Designing an antibody Fv against Paenibacillus HPr

The target, the phosphocarrier protein HPr from Paenibacillus: MRVHDVTVPEDLQPDHLQRIAQQASQFRSDIKIKFENERIQLDAKSLLGMMMLPLRRGTRVTVLAQGNDEEEALERIASLLERQEWRS

The starting Fv: VH: QVQLVQSGAEVKKPGASVKVSCKGSGYTFTDYLIHWVRQAPGQRLEWIGEISPEYGAPYYNQKFKGRVTLTVDISASTAYMELSSLRSEDTAVYYCARLPATDDGGLALDVWGQGTLVTVSS VL: DVVMTQSPLSLPVTPGEPASISCRSSQSLLGDAGTNLFNWYLQKPGQSPQLLIYGASNRFSGVPDRFSGSGSGTDFTLKISRVEAEDVGVYYCMQSFEYPYTFGQGTKVEIK

The predicted pose of the binder on its target:
Amino acid sequence: MRVHDVTVPEDLQPDHLQRIAQQASQFRSDIKIKFENERIQLDAKSLLGMMMLPLRRGTRVTVLAQGNDEEEALERIASLLERQEWRS
Amino acid sequence: QVQLVQSGAEVKKPGASVKVSCKGSGYTFTDYLIHWVRQAPGQRLEWIGEISPEYGAPYYNQKFKGRVTLTVDISASTAYMELSSLRSEDTAVYYCARLPATDDGGLALDVWGQGTLVTVSS
Amino acid sequence: DVVMTQSPLSLPVTPGEPASISCRSSQSLLGDAGTNLFNWYLQKPGQSPQLLIYGASNRFSGVPDRFSGSGSGTDFTLKISRVEAEDVGVYYCMQSFEYPYTFGQGTKVEIK
Repeated sequence: MRVHDVTVPEDLQPDHLQRIAQQASQFRSDIKIKFENERIQLDAKSLLGMMMLPLRRGTRVTVLAQGNDEEEALERIASLLERQEWRS
Repeated sequence: QVQLVQSGAEVKKPGASVKVSCKGSGYTFTDYLIHWVRQAPGQRLEWIGEISPEYGAPYYNQKFKGRVTLTVDISASTAYMELSSLRSEDTAVYYCARLPATDDGGLALDVWGQGTLVTVSS
Repeated sequence: DVVMTQSPLSLPVTPGEPASISCRSSQSLLGDAGTNLFNWYLQKPGQSPQLLIYGASNRFSGVPDRFSGSGSGTDFTLKISRVEAEDVGVYYCMQSFEYPYTFGQGTKVEIK
């Protein structure tokens, strides 16, 4: 199991949440988004899961990946959470 | 049969608050987000906000932030919208609608409540 | 906010004839996942809105095949191949690309 801490740089928008869920679903690993102060883990492969709690600017989360491709999965999902600036 | 059934029409004075209910039936309530949309007479539809039923976590249109509160009661399969400090321009039909969490398209509101007319007049 | 602009705003139609409604967004609605976060609704007289088309081109369950949606990015079209009397009402486009979700002005379709 691999983990990576992320501070969300901008509020995540619906199109970006859909992209994250679609990308996470391409990996064999289980991928979870954990909110530090709420003891809640959201399934990164589920769009509903990704929309359960707002991912606002400054939200601190931990990405957890466990499986054969966990390192690539962790890198990809953490990168997507950090790349809000490409929105026009 | 999937349904969202809303509470009845309300007449309010300026400065009051209103709380509209939206009861879901025929489906697993926690599998869908609940959205709130209003339509003033002769105006386009306007999105108010959304709430996740499982965690009670709302997201608001900034236009309404500070005046709107979205809540859920999972045990009653019911969502609520409360709008405070009412003004005459808040006169509208208020709808709840559900959003399925599918990744195959548009993030669309597939089932709508019947609407609740809220009239704000002196 | 994303601005959604419909045309025409009023569309008188003859039953049996085709109809076409356009919607333009102020920015691209093509999501990074390759789908358009764009939807069509119909509000029949005295009713709540009902979903017709999701993801720009997918007919919702139970919607007749005379309805079709097309377009991508900023320009979207709803077509009715042969208008029926039950198709009267106000048609709305909607974007779900970013918060707040926004709707077009509506296109009132009525029998002339």

Residues are numbered sequentially along each chain, not by an antibody scheme, and binder residues are labelled heavy or light. At the start, the heavy chain covers a hydrophobic patch that includes target L47, L48, M51, M52 and L53. The light chain meets a more polar stretch, target Q13, P14, D15, Q18 and R19. All structures and outcomes here are computed predictions about the interface, not measurements. Each trial alters the parent sequence, meaning the best design so far.

1. Heavy Y32H, in CDR-H1, is predicted to be helpful and enters the parent sequence. The tyrosine only grazes target L48, and the histidine only grazes target M52, so the benefit is probably indirect. Heavy L99 takes over from heavy A101 against target L48, heavy L107 reaches target M51, and light D32 gains a salt bridge to target R87.

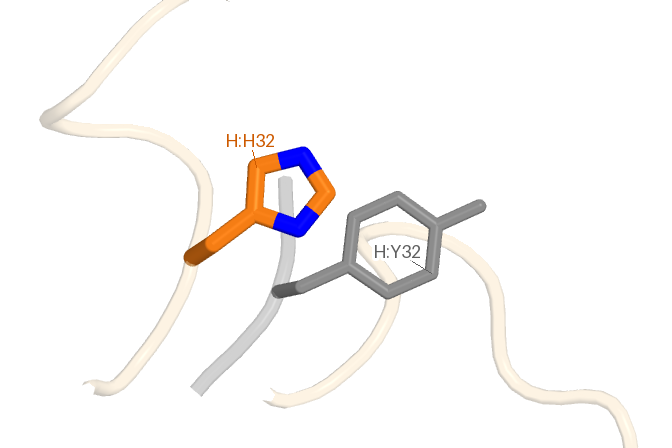
Heavy Y32H, with the old side chain gray and the new one orange; target residues, blue in close-ups, are too distant to appear here. Only one of the repeated predictions is pictured each time, with dashes for its possible hydrogen bonds; a bond that most other predictions lack is treated as absent in the text.

2. Heavy L33F is predicted to be very harmful and is dropped. This CDR-H1 leucine rests against target M51 and M52, whereas with phenylalanine the complex cannot be modelled reliably. A rigid aromatic ring may be too large for the space beside the methionines.

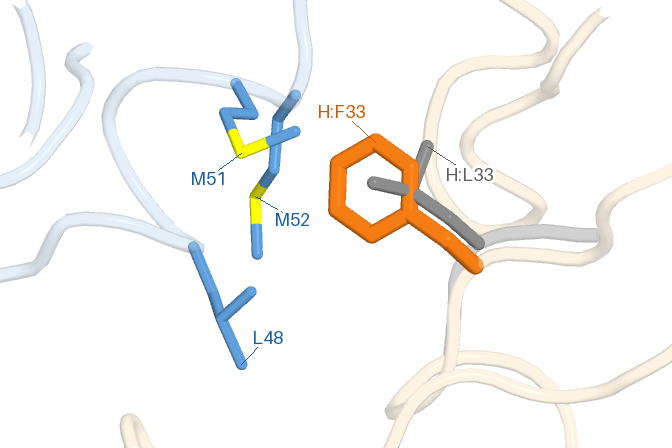
Heavy L33F with target L48, M51 and M52.

3. Heavy E54L/P100L is predicted to be helpful, and both changes are carried forward. In CDR-H2, a glutamate with no lasting contact becomes a leucine lying against target I40 and L42, a natural hydrophobic match. Nearby, heavy P53 gains target M52, and heavy Y55 trades target I40 for F35 and P54, although heavy A57 and Y59 lose some packing. Heavy L100, in CDR-H3, loses the proline's faint contact with target L48. Heavy L54 looks the likelier contributor, but neither change is tested alone.

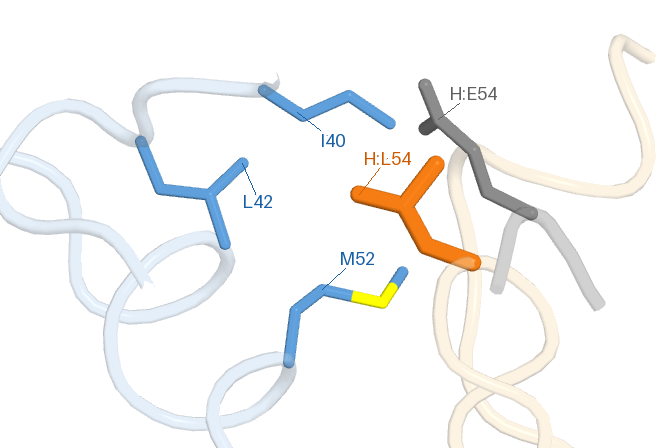
Heavy E54L with target I40, L42 and M52.

4. Heavy S52Y/A57L, both in CDR-H2, is predicted to be very harmful, so the parent sequence stands. The serine hydrogen-bonds to the backbone of target M52, and the alanine touches target P54. Enlarging both leaves no dependable binding arrangement, perhaps because one or both crowd a close-fitting loop.

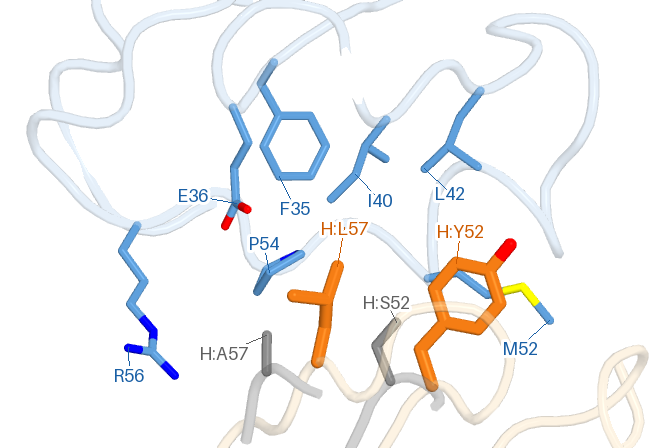
Heavy S52Y/A57L with nearby target residues, including F35, M52, P54 and R56.

5. Light A33S, in CDR-L1, is predicted to be harmless but brings no gain and is not kept. Serine retains the alanine's packing against target Q18 and Q22 and adds hydrogen bonding to Q18. The new bonding may only repay the cost of taking polar groups out of water.

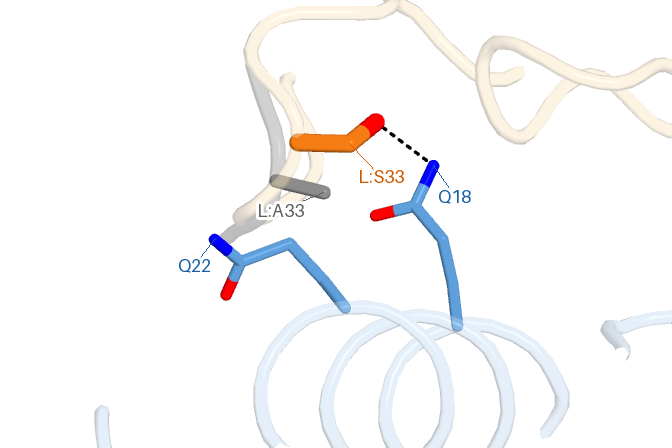
Light A33S with target Q18 and Q22.

6. Light A33Y/F97D is predicted to be harmless, leaving the parent sequence as it is. The tyrosine still lies against target Q18 and Q22 and adds a hydrogen bond to the Q22 backbone, while light D32 gains contacts with both. In CDR-L3, the aspartate keeps the backbone hydrogen bond to target D15 but brings like charges together. These gains and costs may cancel.

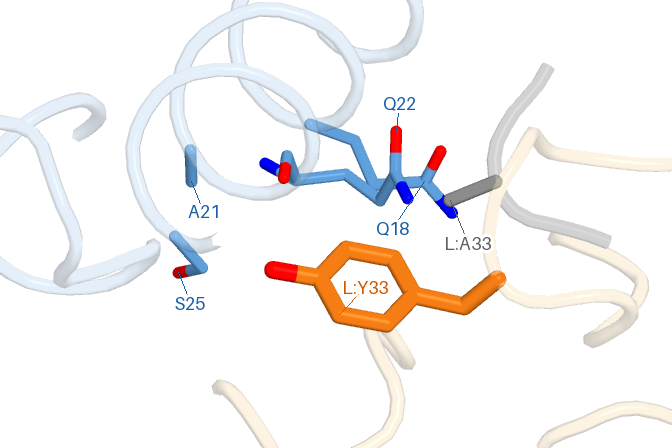
Light A33Y with target Q18, A21, Q22 and S25.

7. Heavy G105R/light D32N is predicted to be harmful and is set aside. The CDR-H3 glycine's backbone hydrogen-bonds to target Q18, whereas arginine finds no stable partner. The asparagine still touches target R19 but, being neutral, loses the aspartate's salt bridge to it. Either loss could account for the result.

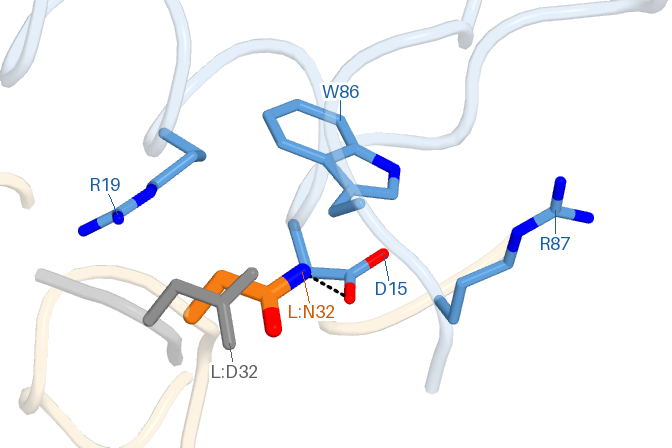
Light D32N with target D15, R19, W86 and R87.

8. Heavy S52T/light G31L is predicted to be harmful, and neither change is kept. Threonine stays against target M52 but, despite having a hydroxyl, loses the serine's hydrogen bond to that backbone. In CDR-L1, leucine meets target D15 and Q18 where glycine hardly reached, while light A33 loses its contact with Q18. The missing hydrogen bond is a plausible cause, though the pairing leaves this open.

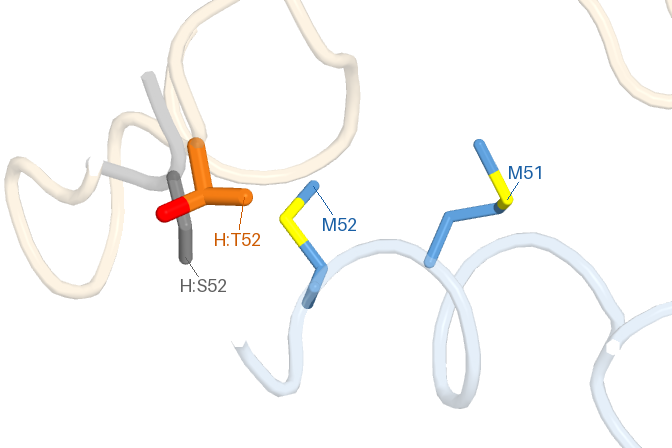
Heavy S52T with target M51 and M52.

9. Light F97Y/Y99N, in CDR-L3, is predicted to be very harmful and is discarded. In the parent sequence, these residues use their backbones to hydrogen-bond to target D15 and Q13 respectively, and light Y99 lies against target P14. The variant cannot be placed on the target with confidence. Aromatic rings pack well with proline, so losing that ring may matter, but the other change could contribute.

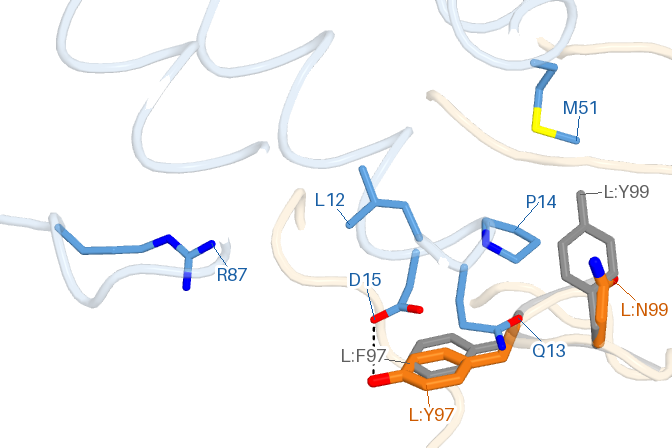
Light F97Y/Y99N with nearby target residues, including Q13, P14 and D15.

10. Heavy P58I is predicted to be very harmful and is not adopted. Its backbone hydrogen bond to target R56 survives, but elsewhere in CDR-H2, heavy P53 leaves target M52 and heavy L54 leaves target I40 and L42, even as heavy Y55 regains I40. Proline's restricted backbone probably helps hold the loop in shape.

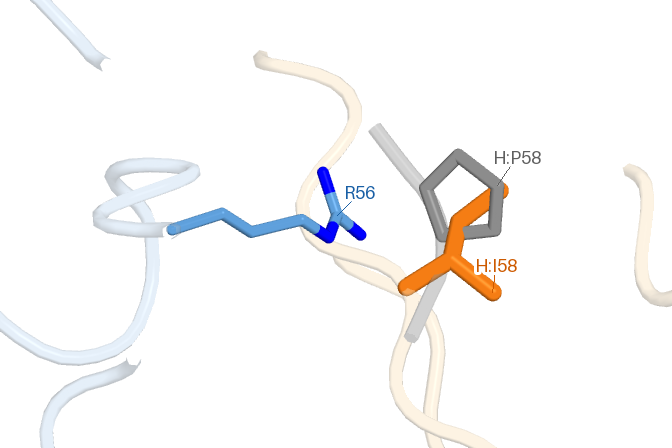
Heavy P58I with target R56.

11. Light F97I is predicted to be harmful, so phenylalanine stays in the parent sequence. Both residues pack against target D15 and form the same backbone hydrogen bond with it. The contacts do not explain the difference.

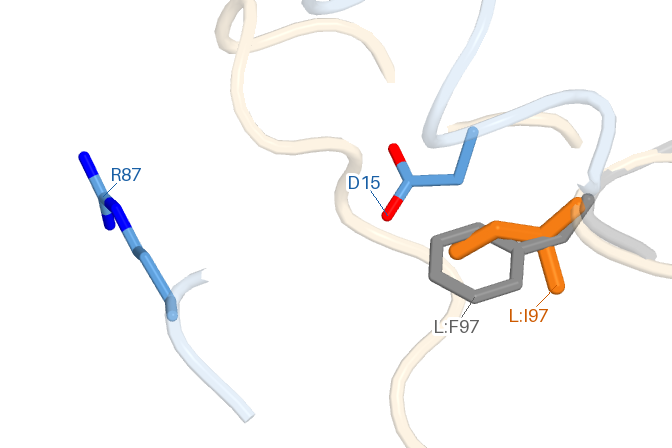
Light F97I with target D15 and R87.

12. Heavy L33Y is predicted to be very harmful and is rejected. The leucine's fit against target M51 and M52 gives way to a complex too uncertain to interpret. Since phenylalanine fares the same way, the ring's bulk or shape is a likelier problem than the tyrosine hydroxyl.

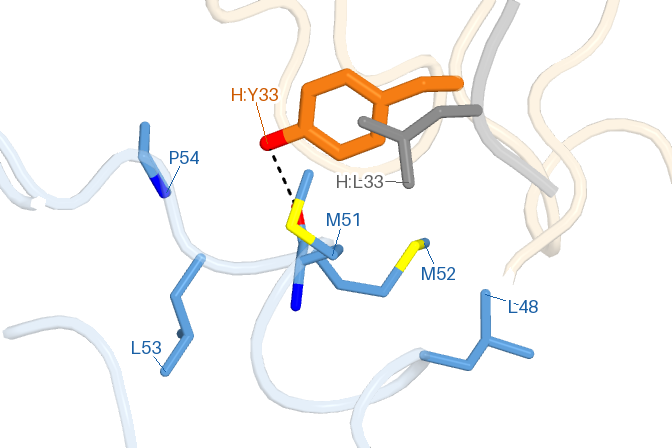
Heavy L33Y with target L48, M51, M52, L53 and P54.

13. Heavy T102D/light F97T is predicted to be helpful, and the pair joins the parent sequence. In CDR-H3, the aspartate just brushes target L47, where threonine had no consistent contact. Its neighbour, heavy D103, gains a hydrogen bond to the L47 backbone, while heavy G105 loses its bond to target Q18, suggesting a shifted loop. Light T97 gives up packing against target D15 but keeps the backbone bond. The benefit cannot be assigned to either change alone.

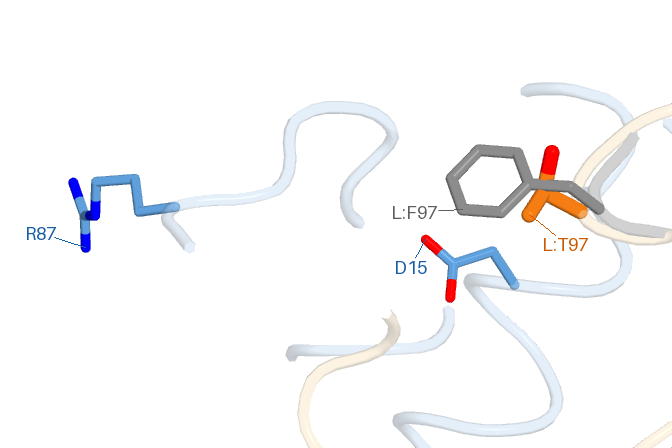
Light F97T with target D15 and R87.

14. Heavy Y59D, in CDR-H2, is predicted to be harmful and is dropped. Tyrosine hydrogen-bonds to target D11 and rests against both D11 and R56. Aspartate replaces this with a salt bridge to target R56, and heavy Y55 loses target M52. The charge pair, even with new hydrogen bonds elsewhere, apparently cannot make up for what the tyrosine provides.

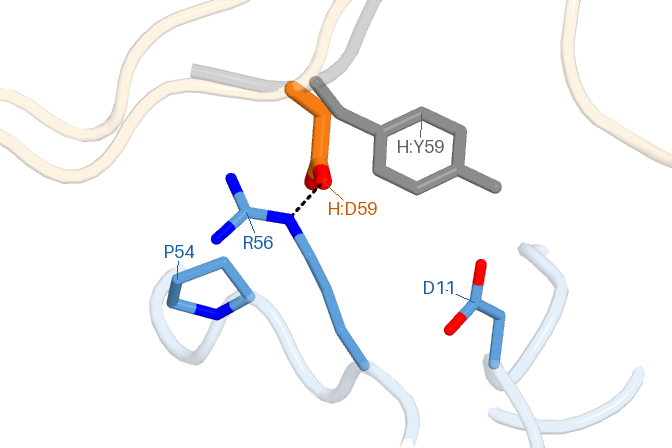
Heavy Y59D with target D11, P54 and R56.

15. Heavy L54F/L107S is predicted to be very harmful, and both leucines stay. Heavy L54 covers target I40 and L42, while heavy L107, in CDR-H3, spans target P14, L47 and M51. No trustworthy complex emerges for the variant. Serine may leave a hole among hydrophobic side chains, phenylalanine may fit poorly, or both.

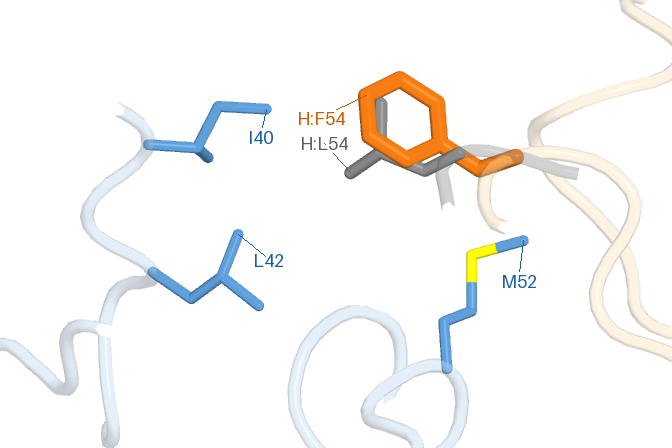
Heavy L54F with target I40, L42 and M52.

16. Heavy G106Y/light S96W is predicted to be harmful and is not carried forward. The small CDR-H3 and CDR-L3 residues only skim the target, and their large replacements do no more than skim target L47, P14 and D15. Heavy D103 loses its bond to target L47 as heavy G105 regains target Q18, so the added bulk may disturb CDR-H3.

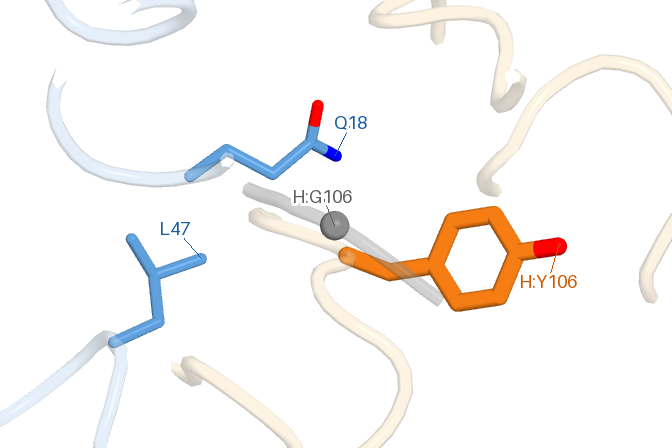
Heavy G106Y with target Q18 and L47.

17. Heavy E50R, in CDR-H2, is predicted to be harmful and is left out. Glutamate scarcely meets target M51, whereas arginine hydrogen-bonds to its backbone, but heavy Y55 loses its packing against target P54. That loss, or the reversed charge, may outweigh the new bond.

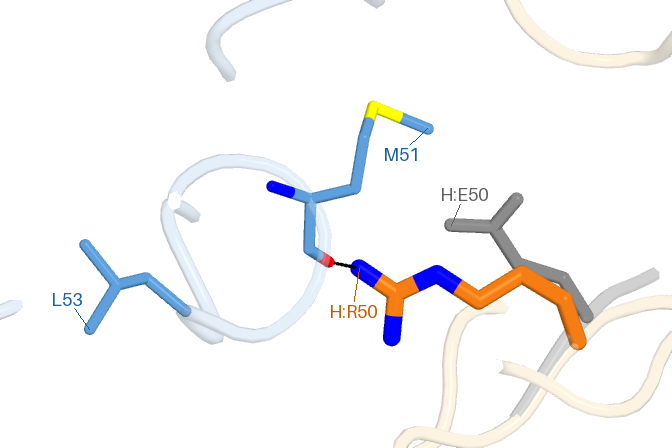
Heavy E50R with target M51 and L53.

The best design overall carries heavy Y32H/E54L/P100L/T102D and light F97T. It is predicted to be far better than the start, with moderate confidence in its modelled interface.

Its sequence: VH: QVQLVQSGAEVKKPGASVKVSCKGSGYTFTDHLIHWVRQAPGQRLEWIGEISPLYGAPYYNQKFKGRVTLTVDISASTAYMELSSLRSEDTAVYYCARLLADDDGGLALDVWGQGTLVTVSS VL: DVVMTQSPLSLPVTPGEPASISCRSSQSLLGDAGTNLFNWYLQKPGQSPQLLIYGASNRFSGVPDRFSGSGSGTDFTLKISRVEAEDVGVYYCMQSTEYPYTFGQGTKVEIK

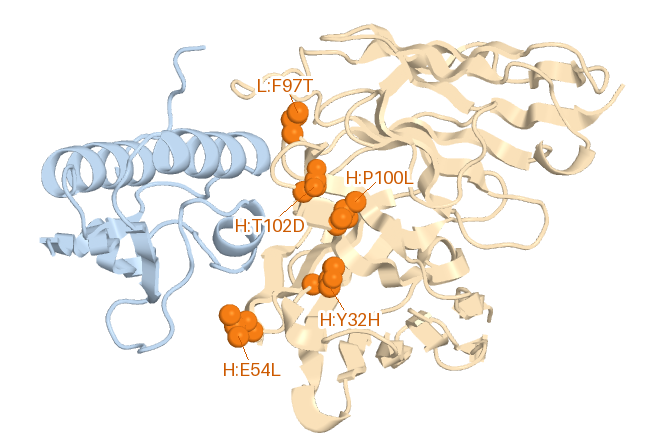
The final complex, with the target pale blue, the binder pale orange and side chains that differ from the start as orange spheres.

Against this target, the predictions favor leucines over the hydrophobic patch: heavy L33 on target M51 and M52, heavy L54 on target I40 and L42, and heavy L107 across target P14, L47 and M51. In CDR-H2 they favor a small hydrogen-bonding serine at heavy 52, proline at heavy 58, and tyrosines at heavy 55 and 59 for broad packing. In CDR-H3, the preferred arrangement lets heavy D103 bond to the backbone of target L47.

On the polar side, the predictions favor an acidic light D32 opposite target R19, an aromatic light Y99 against target P14, and CDR-L3 backbone hydrogen bonds to target Q13 and D15. Several of these preferences, on both chains, rest on paired changes and are therefore less certain. The predictions argue against aromatic rings at heavy 33, extra bulk at heavy 52, and gaining a salt bridge or hydrogen bond at the expense of established packing around target M52 and P54.